# Shaping a minibinder against an HPF/RaiA family protein

Our target was a ribosome-associated protein of the HPF/RaiA family from Flavobacteriaceae, or possibly one domain of it: MVVNIQYQKMKASESLNKILLKKLDKIGERYSWVIKANVLFKLENDRTGAQSNICEIELSAPGPRLFAKSKTDNFEKSMADTINELNKQLEKRQGVFIRH

We began with this 94-residue minibinder: MLVMQIVREEENSVDVAIFYEDPNKIGAGYVLRFKKKDGKLIVPDDPDDLWNEGEPKDLAKIFRKALLKKAKVSDEEFMKRLREFLRNNGIKIN

Folding the sequences together gives this model.
């Protein structure tokens, strides 16, 4: 799986990259038909000054690219929630491939 | 709630994520790629023609129907929102 990681309005984090790549390696092992991941970590402030730690992931696979996104107060949590949602979507898509 | 977001804009295409965002701010959906012709993004009138080049047409329809069912949005309303979303983002469409 080819992985592209981008950071917006924040510094790159080697610890986030390491955790993310480990989680994506697990996905690639289970779903070998996933060929690419585009990942965005983004810091966003609302009008009250509260910060949202956003993780967005696109997975390239047969059919439309999968997309998941999470906003929380912690990047590791947002990444975990996004990955969990992608695993749900991947299981559904695998079922479509298997079902005639 | 049904949400649309530009995730990539290139010289000859625009990628739009279309997803359902739940109350816990977790969004799940898929990405459509629209190609430009003569300086305008080509958006079909028929929702059954919304599929990405090189992808199975039936899969795009299956995932659209599932998403819109969850969001409780008709195909007609979806196409209206998609065109409005693109125009509101300053994108020229057919």
């Amino acid at each position: 799986m080819v992985v592209n990681i981008q950071y917006q309005k924040m510094k790159a984090s080697e610890s986030l990259n390491k955790i993310l790549l480990k989680k994506l390696d697990k996905i690639g092992e289970r779903y070998s038909w996933v060929i690419k991941a585009n990942v965005l970590f983004k810091l966003e402030n609302d009008r009250t000054g509260a910060q949202s730690n956003i993780c967005e992931i696109e997975l390239s696979a047969p059919g439309p690219r999968l997309f998941a996104k999470s906003k929380t107060d912690n990047f590791e949590k947002s990444m975990a929630d996004t990955i969990n949602e992608l695993n749900k979507q991947l299981e559904k898509r695998q079922g479509v491939f298997i079902r005639h | 709630m049904l949400v649309m977001q530009i995730v990539r804009e290139e010289e000859n295409s625009v990628d739009v994520a279309i997803f359902y965002e739940d109350p816990n701010k977790i969004g799940a959906g898929y990405v459509l790629r629209f190609k430009k012709k003569d300086g305008k993004l080509i958006v079909p009138d028929d929702p059954d023609d919304l599929w990405n080049e090189g992808e199975p047409k039936d899969l795009a329809k299956i995932f659209r129907k599932a998403l819109l069912k969850k969001a409780k949005v008709s195909d007609e309303e979806f196409m209206k929102r998609l065109r409005e979303f693109l125009r509101n983002n300053g994108i020229k469409i057919n």

Every structure and binding outcome here came from computational prediction, and nothing was measured at the bench.

Let's start with the site. The target offered an exposed strand edge around F67 and K69, preceded by a loop running from P62 to R65. On one side lay a strand carrying E56 and E58, and on the other a helix carrying D81, E85, Q89 and R93. The starting binder lay along that edge, its K25, G27, G29 and V31 forming backbone hydrogen bonds with target K71, K69, F67 and R65, respectively. Each trial was compared with the working design, meaning the best design up to that point.

## 1. A17L

A17L appeared to impair predicted binding severely. Alanine 17, on the binder's second strand, had rested against target F67, and with leucine there, no reliable arrangement of the complex emerged. Leucine is also hydrophobic but much larger, so the likely problem was space. We kept the alanine.

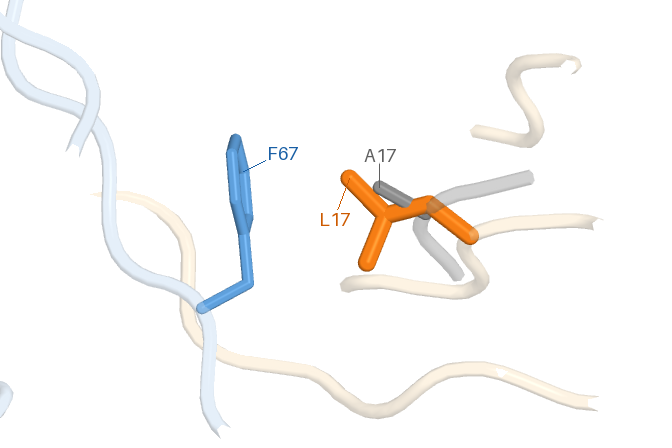
A17L beside target F67, with the old side chain in gray, the new in orange and target residues in blue. The close-ups each come from a single predicted structure, whose polar contacts are dashed; a bond that most other predictions lack is treated as absent in the text.

## 2. V31W

For V31W, the predicted verdict was a much poorer binder. Valine 31, on the binder's fourth strand, had nestled against target E58, R65 and F67 while bonding to the backbone of R65. With tryptophan, the binder could not be placed with confidence. The large ring probably crowded the strand pairing, and valine stayed.

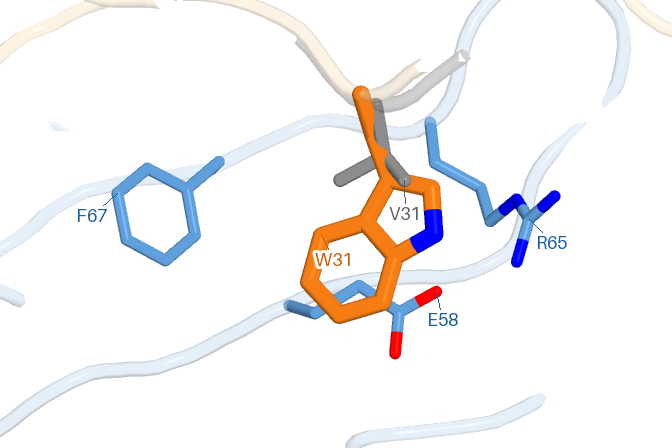
V31W with target E58, R65 and F67.

## 3. A28N

When we examined A28N, the result was a loss in computed binding. Alanine 28, on the binder's third strand, had touched E85 on the target's helix. Asparagine made hydrogen bonds to target E85 and Q89, so the contacts alone did not explain the loss. Perhaps those bonds failed to repay the cost of stripping water from polar groups. The edit was dropped.

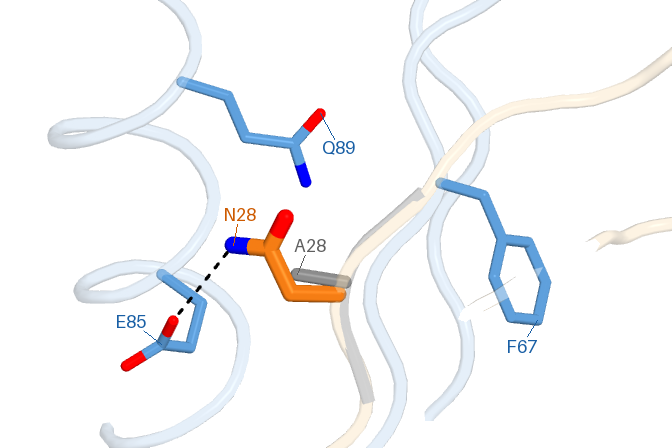
A28N with target F67, E85 and Q89.

## 4. P56H

P56H appeared to improve predicted binding. Proline 56, in a binder loop, had only grazed target G63, whereas histidine lay against both P62 and G63. Nearby, L59 on the binder's first helix gained contact with target V96 and F97. Proline restricts the backbone, so removing it may have let the loop and helix settle. P56H entered the working design.

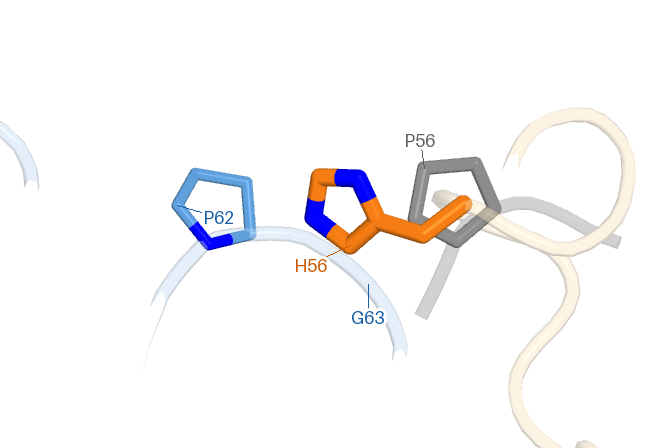
P56H with target P62 and G63.

## 5. Y30F and V31N

On Y30F with V31N, the verdict was sharply weaker modelled binding. On the binder's fourth strand, phenylalanine 30 touched target P64 just as tyrosine had. Asparagine 31 kept the backbone bond to target R65 and added a hydrogen bond to E58, but no longer packed against R65. A polar amide beside target F67 seemed the likelier culprit, although the pair could not be separated. Neither edit was kept.

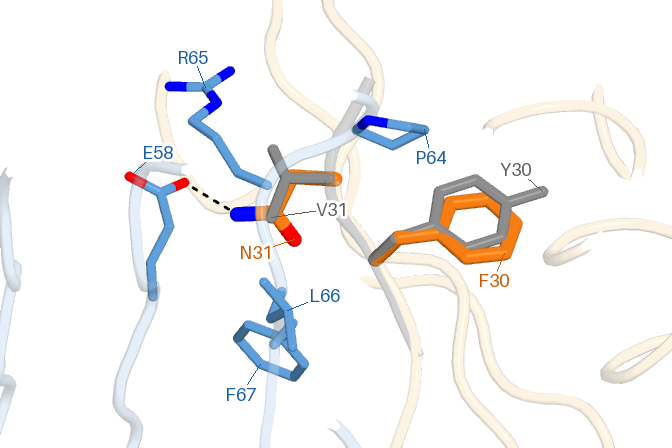
Y30F and V31N with target E58, P64, R65 and F67.

## 6. W51Y and H56D

Examining W51Y with H56D, we found predicted binding about level with the working design. Both positions lay in binder loops. Tryptophan 51 had leaned on target G63 and P64, while tyrosine found no lasting contact. Aspartate 56 exchanged histidine's packing on target P62 and G63 for a hydrogen bond to target H100. Those ring contacts therefore looked replaceable, but the working design stayed as it was.

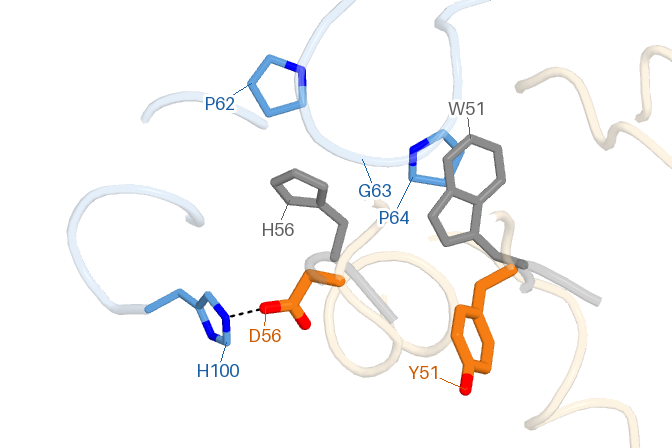
W51Y and H56D with target P62, G63, P64 and H100.

## 7. V7M and Y30W

V7M with Y30W appeared to leave predicted binding essentially unchanged. Valine 7, on the binder's first strand, had brushed target E56, E58 and F67, and methionine packed more fully against F67. Tryptophan 30 still met target P64, and binder L59 reached target R93. The added contact brought no evident benefit, and neither edit was carried forward.

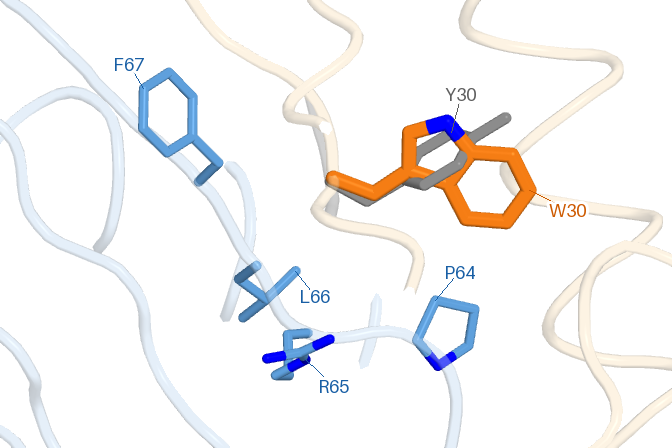
Y30W with target P64, R65, L66 and F67.

## 8. K25H and G29A

For K25H with G29A, the computed verdict was a far worse binder. Lysine 25, on the binder's third strand, had only skimmed target K69, S70 and K71, while glycine 29, just past that strand, had bonded to the backbone of target F67. The variant had no dependable bound position. I suspect even a methyl group was too much at 29, though the histidine may have contributed. Both were discarded.

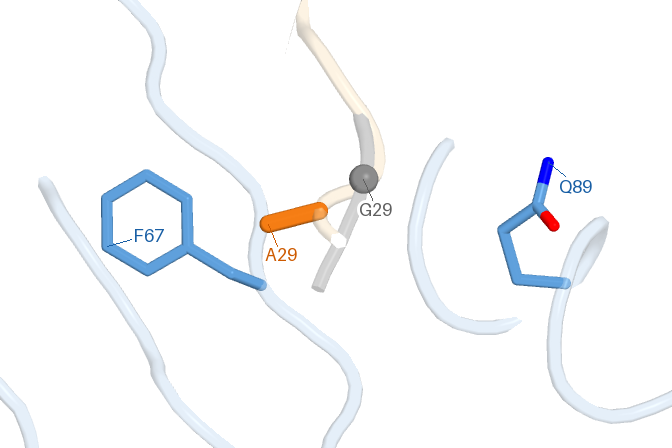
G29A with target F67 and Q89.

## 9. W51L and H56D

With W51L and H56D under examination, modelled binding roughly matched the working design. Neither new loop residue held a steady contact, so their predecessors' packing along target P62 to P64 was gone, although binder E55 now met target P64. This suggested that the earlier gain at binder position 56 owed more to losing proline than to acquiring histidine. We retained W51 and H56.

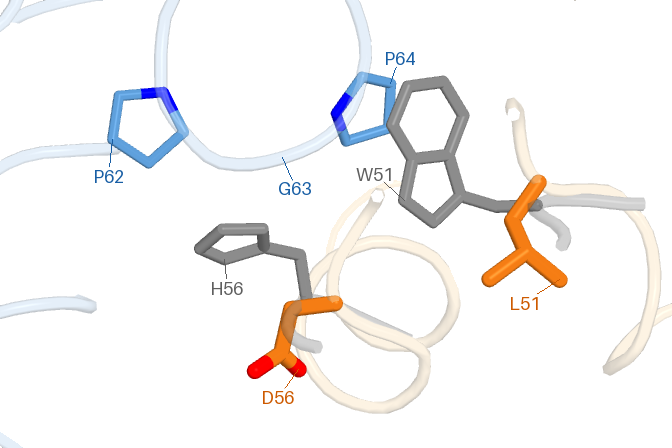
W51L and H56D with target P62, G63 and P64.

## 10. Y30V

Y30V appeared to make little difference to predicted binding. Valine sat against target P64 as tyrosine had, while elsewhere binder I26 lost touch with target D81. Apparently a modest hydrophobic side chain served that proline about as well as an aromatic ring. The edit was not adopted.

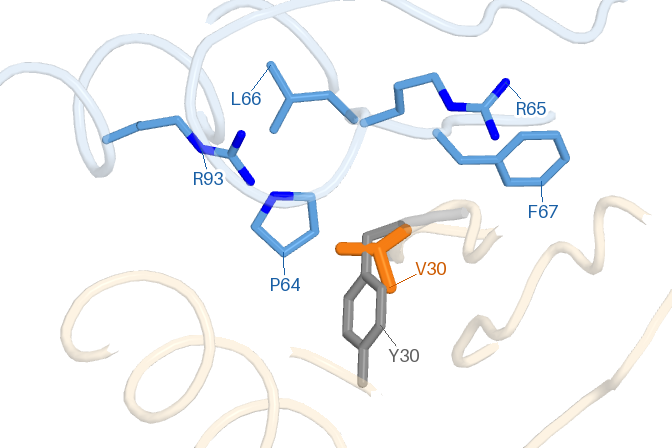
Y30V with target P64, L66 and R93.

## 11. A17W and G27E

The verdict on A17W with G27E was a large drop in expected binding. Binder A17 had touched target F67, and G27, on the binder's third strand, had paired with the backbone of target K69. Afterwards, no trustworthy complex was found. Either edit could have obstructed the close approach of the two sheets, and we kept neither.

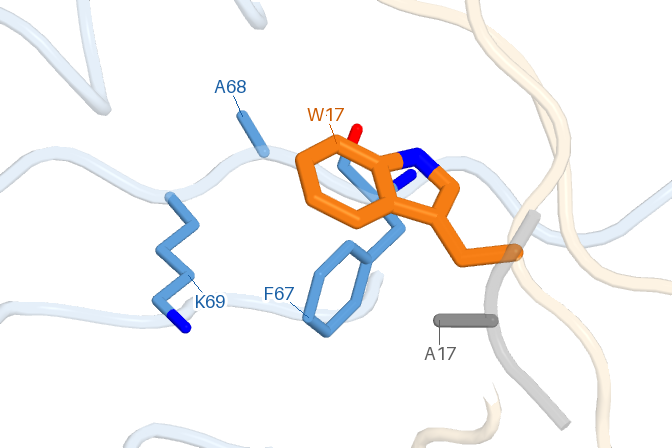
A17W with target F67, A68 and K69.

## 12. A17Y

When we looked at A17Y, predicted binding fell far below the working design. Tyrosine preserved alanine's contact with target F67 and added a hydrogen bond to target E58, so the contacts gave no obvious reason. Taken with the leucine result, this pointed to a size limit at binder position 17 that a hydrogen bond could not offset. Alanine remained.

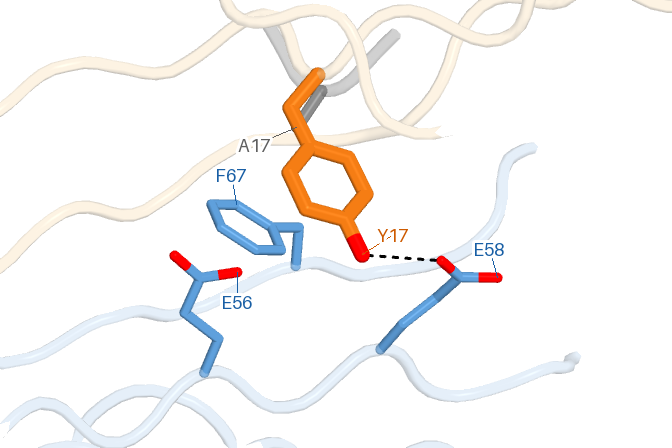
A17Y with target E56, E58 and F67.

## 13. Q5K and F19I

Q5K with F19I appeared to impair modelled binding. Glutamine 5, on the binder's first strand, had hydrogen-bonded to target E56 and K69, as an amide can both donate and accept. Lysine formed a salt bridge with E56 but lost K69. On the binder's second strand, isoleucine 19 kept phenylalanine's contact with target F67 but also lost K69, and binder I26 parted from target D81. Letting go of K69 may have been the cost, though neither edit could be singled out. Both were set aside.

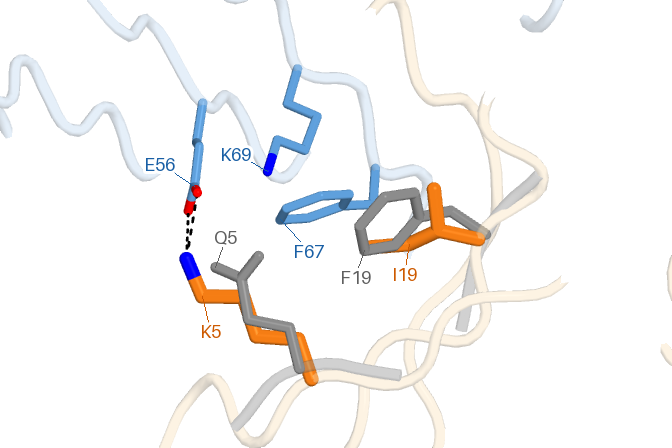
Q5K and F19I with target E56, F67 and K69.

## 14. G29H and W51M

For G29H with W51M, the predicted verdict was a badly impaired binder. Binder G29 had bonded to the backbone of target F67, and W51 had rested on target G63 and P64. Now the binder's placement was uncertain. Since other replacements at 51 had been tolerated, bulk at 29 was the more plausible cause. Neither edit went forward.

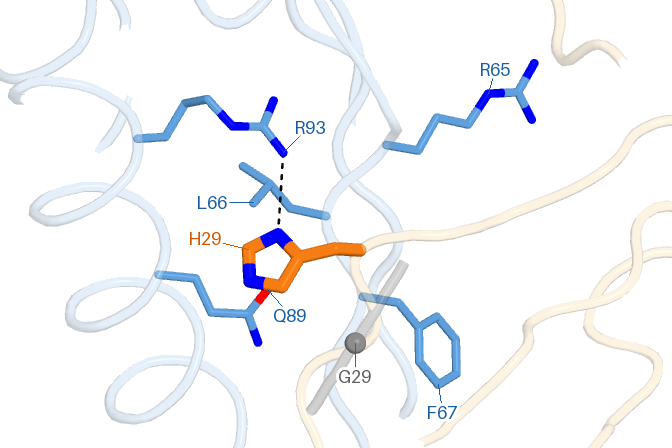
G29H with target L66, F67, Q89 and R93.

## 15. G27R and R33E

Turning to G27R with R33E, we saw a large loss in computed binding. Arginine 27 gave up glycine's backbone bond to target K69 and merely brushed F67. On the binder's fourth strand, glutamate 33 removed a positive charge near target R65 but scarcely reached that residue. Elsewhere, binder A28 met target Q89 and binder E55 met target P64, while binder I26 left target D81. Disrupted strand pairing probably outweighed any electrostatic relief, and both edits were dropped.

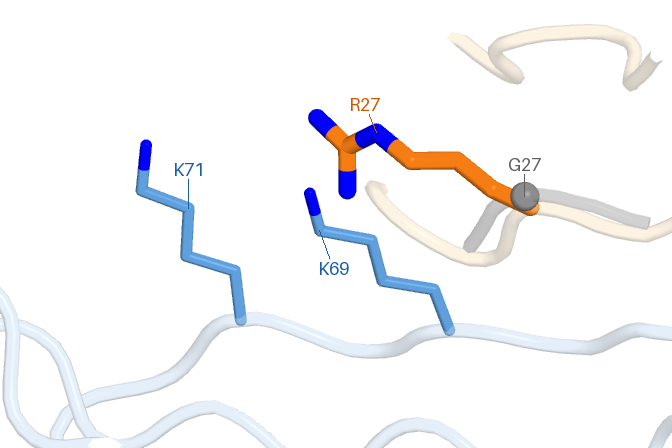
G27R with target K69 and K71.

## 16. K25G and Y30I

K25G with Y30I appeared to improve predicted binding. The local contacts hardly explained it: glycine 25 skimmed target K69, S70 and K71 as lysine had, and isoleucine 30 still lay against target P64. Farther off, binder E55 gained contact with P64, and binder F63 met target V96 as binder L59 left it. The binder may have reseated subtly, but neither edit could take sole credit. Both joined the working design.

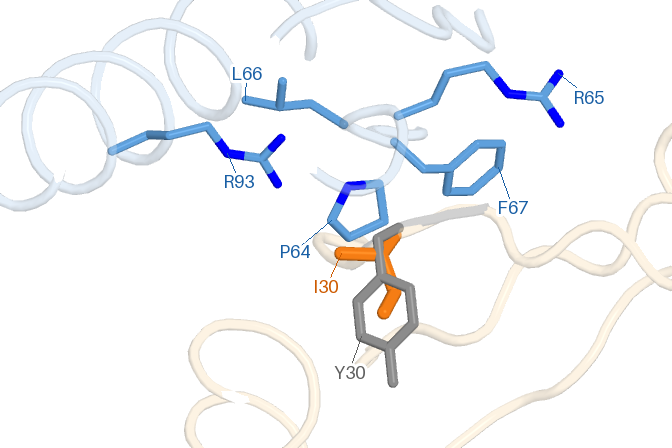
Y30I with target P64, L66 and R93.

## What this target wanted

The best design overall carried K25G, Y30I and P56H. Its interface was modelled with confidence, and it was predicted to bind far better than the start: MLVMQIVREEENSVDVAIFYEDPNGIGAGIVLRFKKKDGKLIVPDDPDDLWNEGEHKDLAKIFRKALLKKAKVSDEEFMKRLREFLRNNGIKIN

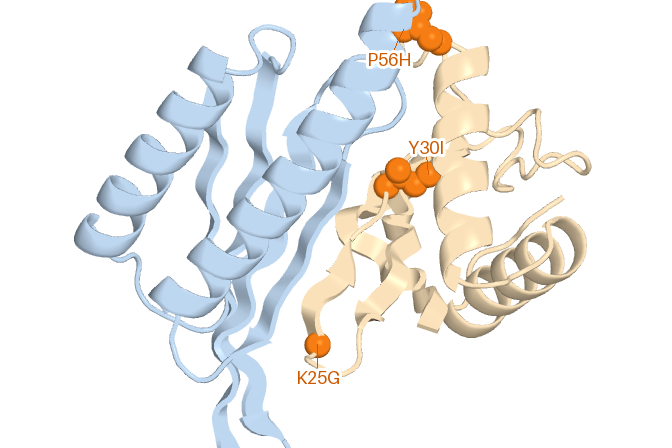
The final complex, with the target in pale blue, the binder in pale orange and the changes K25G, Y30I and P56H as orange spheres.

So what did we learn? The predictions favored close backbone pairing of binder G27, G29 and V31 with target K69, F67 and R65. Around target F67, they favored a small alanine at binder position 17 and a compact, nonpolar valine at 31. Binder Q5, bridging target E56 and K69, and the aromatic F19 fared better than their joint replacement. Binder R8 and D15 formed salt bridges with target E58 and R65, and I26 lay on target E85, but these were never varied.

Toward the target's loop and helix, the predictions allowed more freedom. Binder position 30 accepted branched or aromatic side chains against target P64, the tryptophan at 51 seemed dispensable, and 56 did better without proline. Hydrophobic L59, I62 and F63 on the binder's helix covered target R93, V96 and F97.

Above all, the predictions argued against bulk at binder positions 17 and 31, and against asparagine at 28. On the evidence of paired edits, they also discouraged a polar residue at 31 and replacing the glycines at 27 and 29. At this site, an added hydrogen bond seemed a poor trade for a snug fit.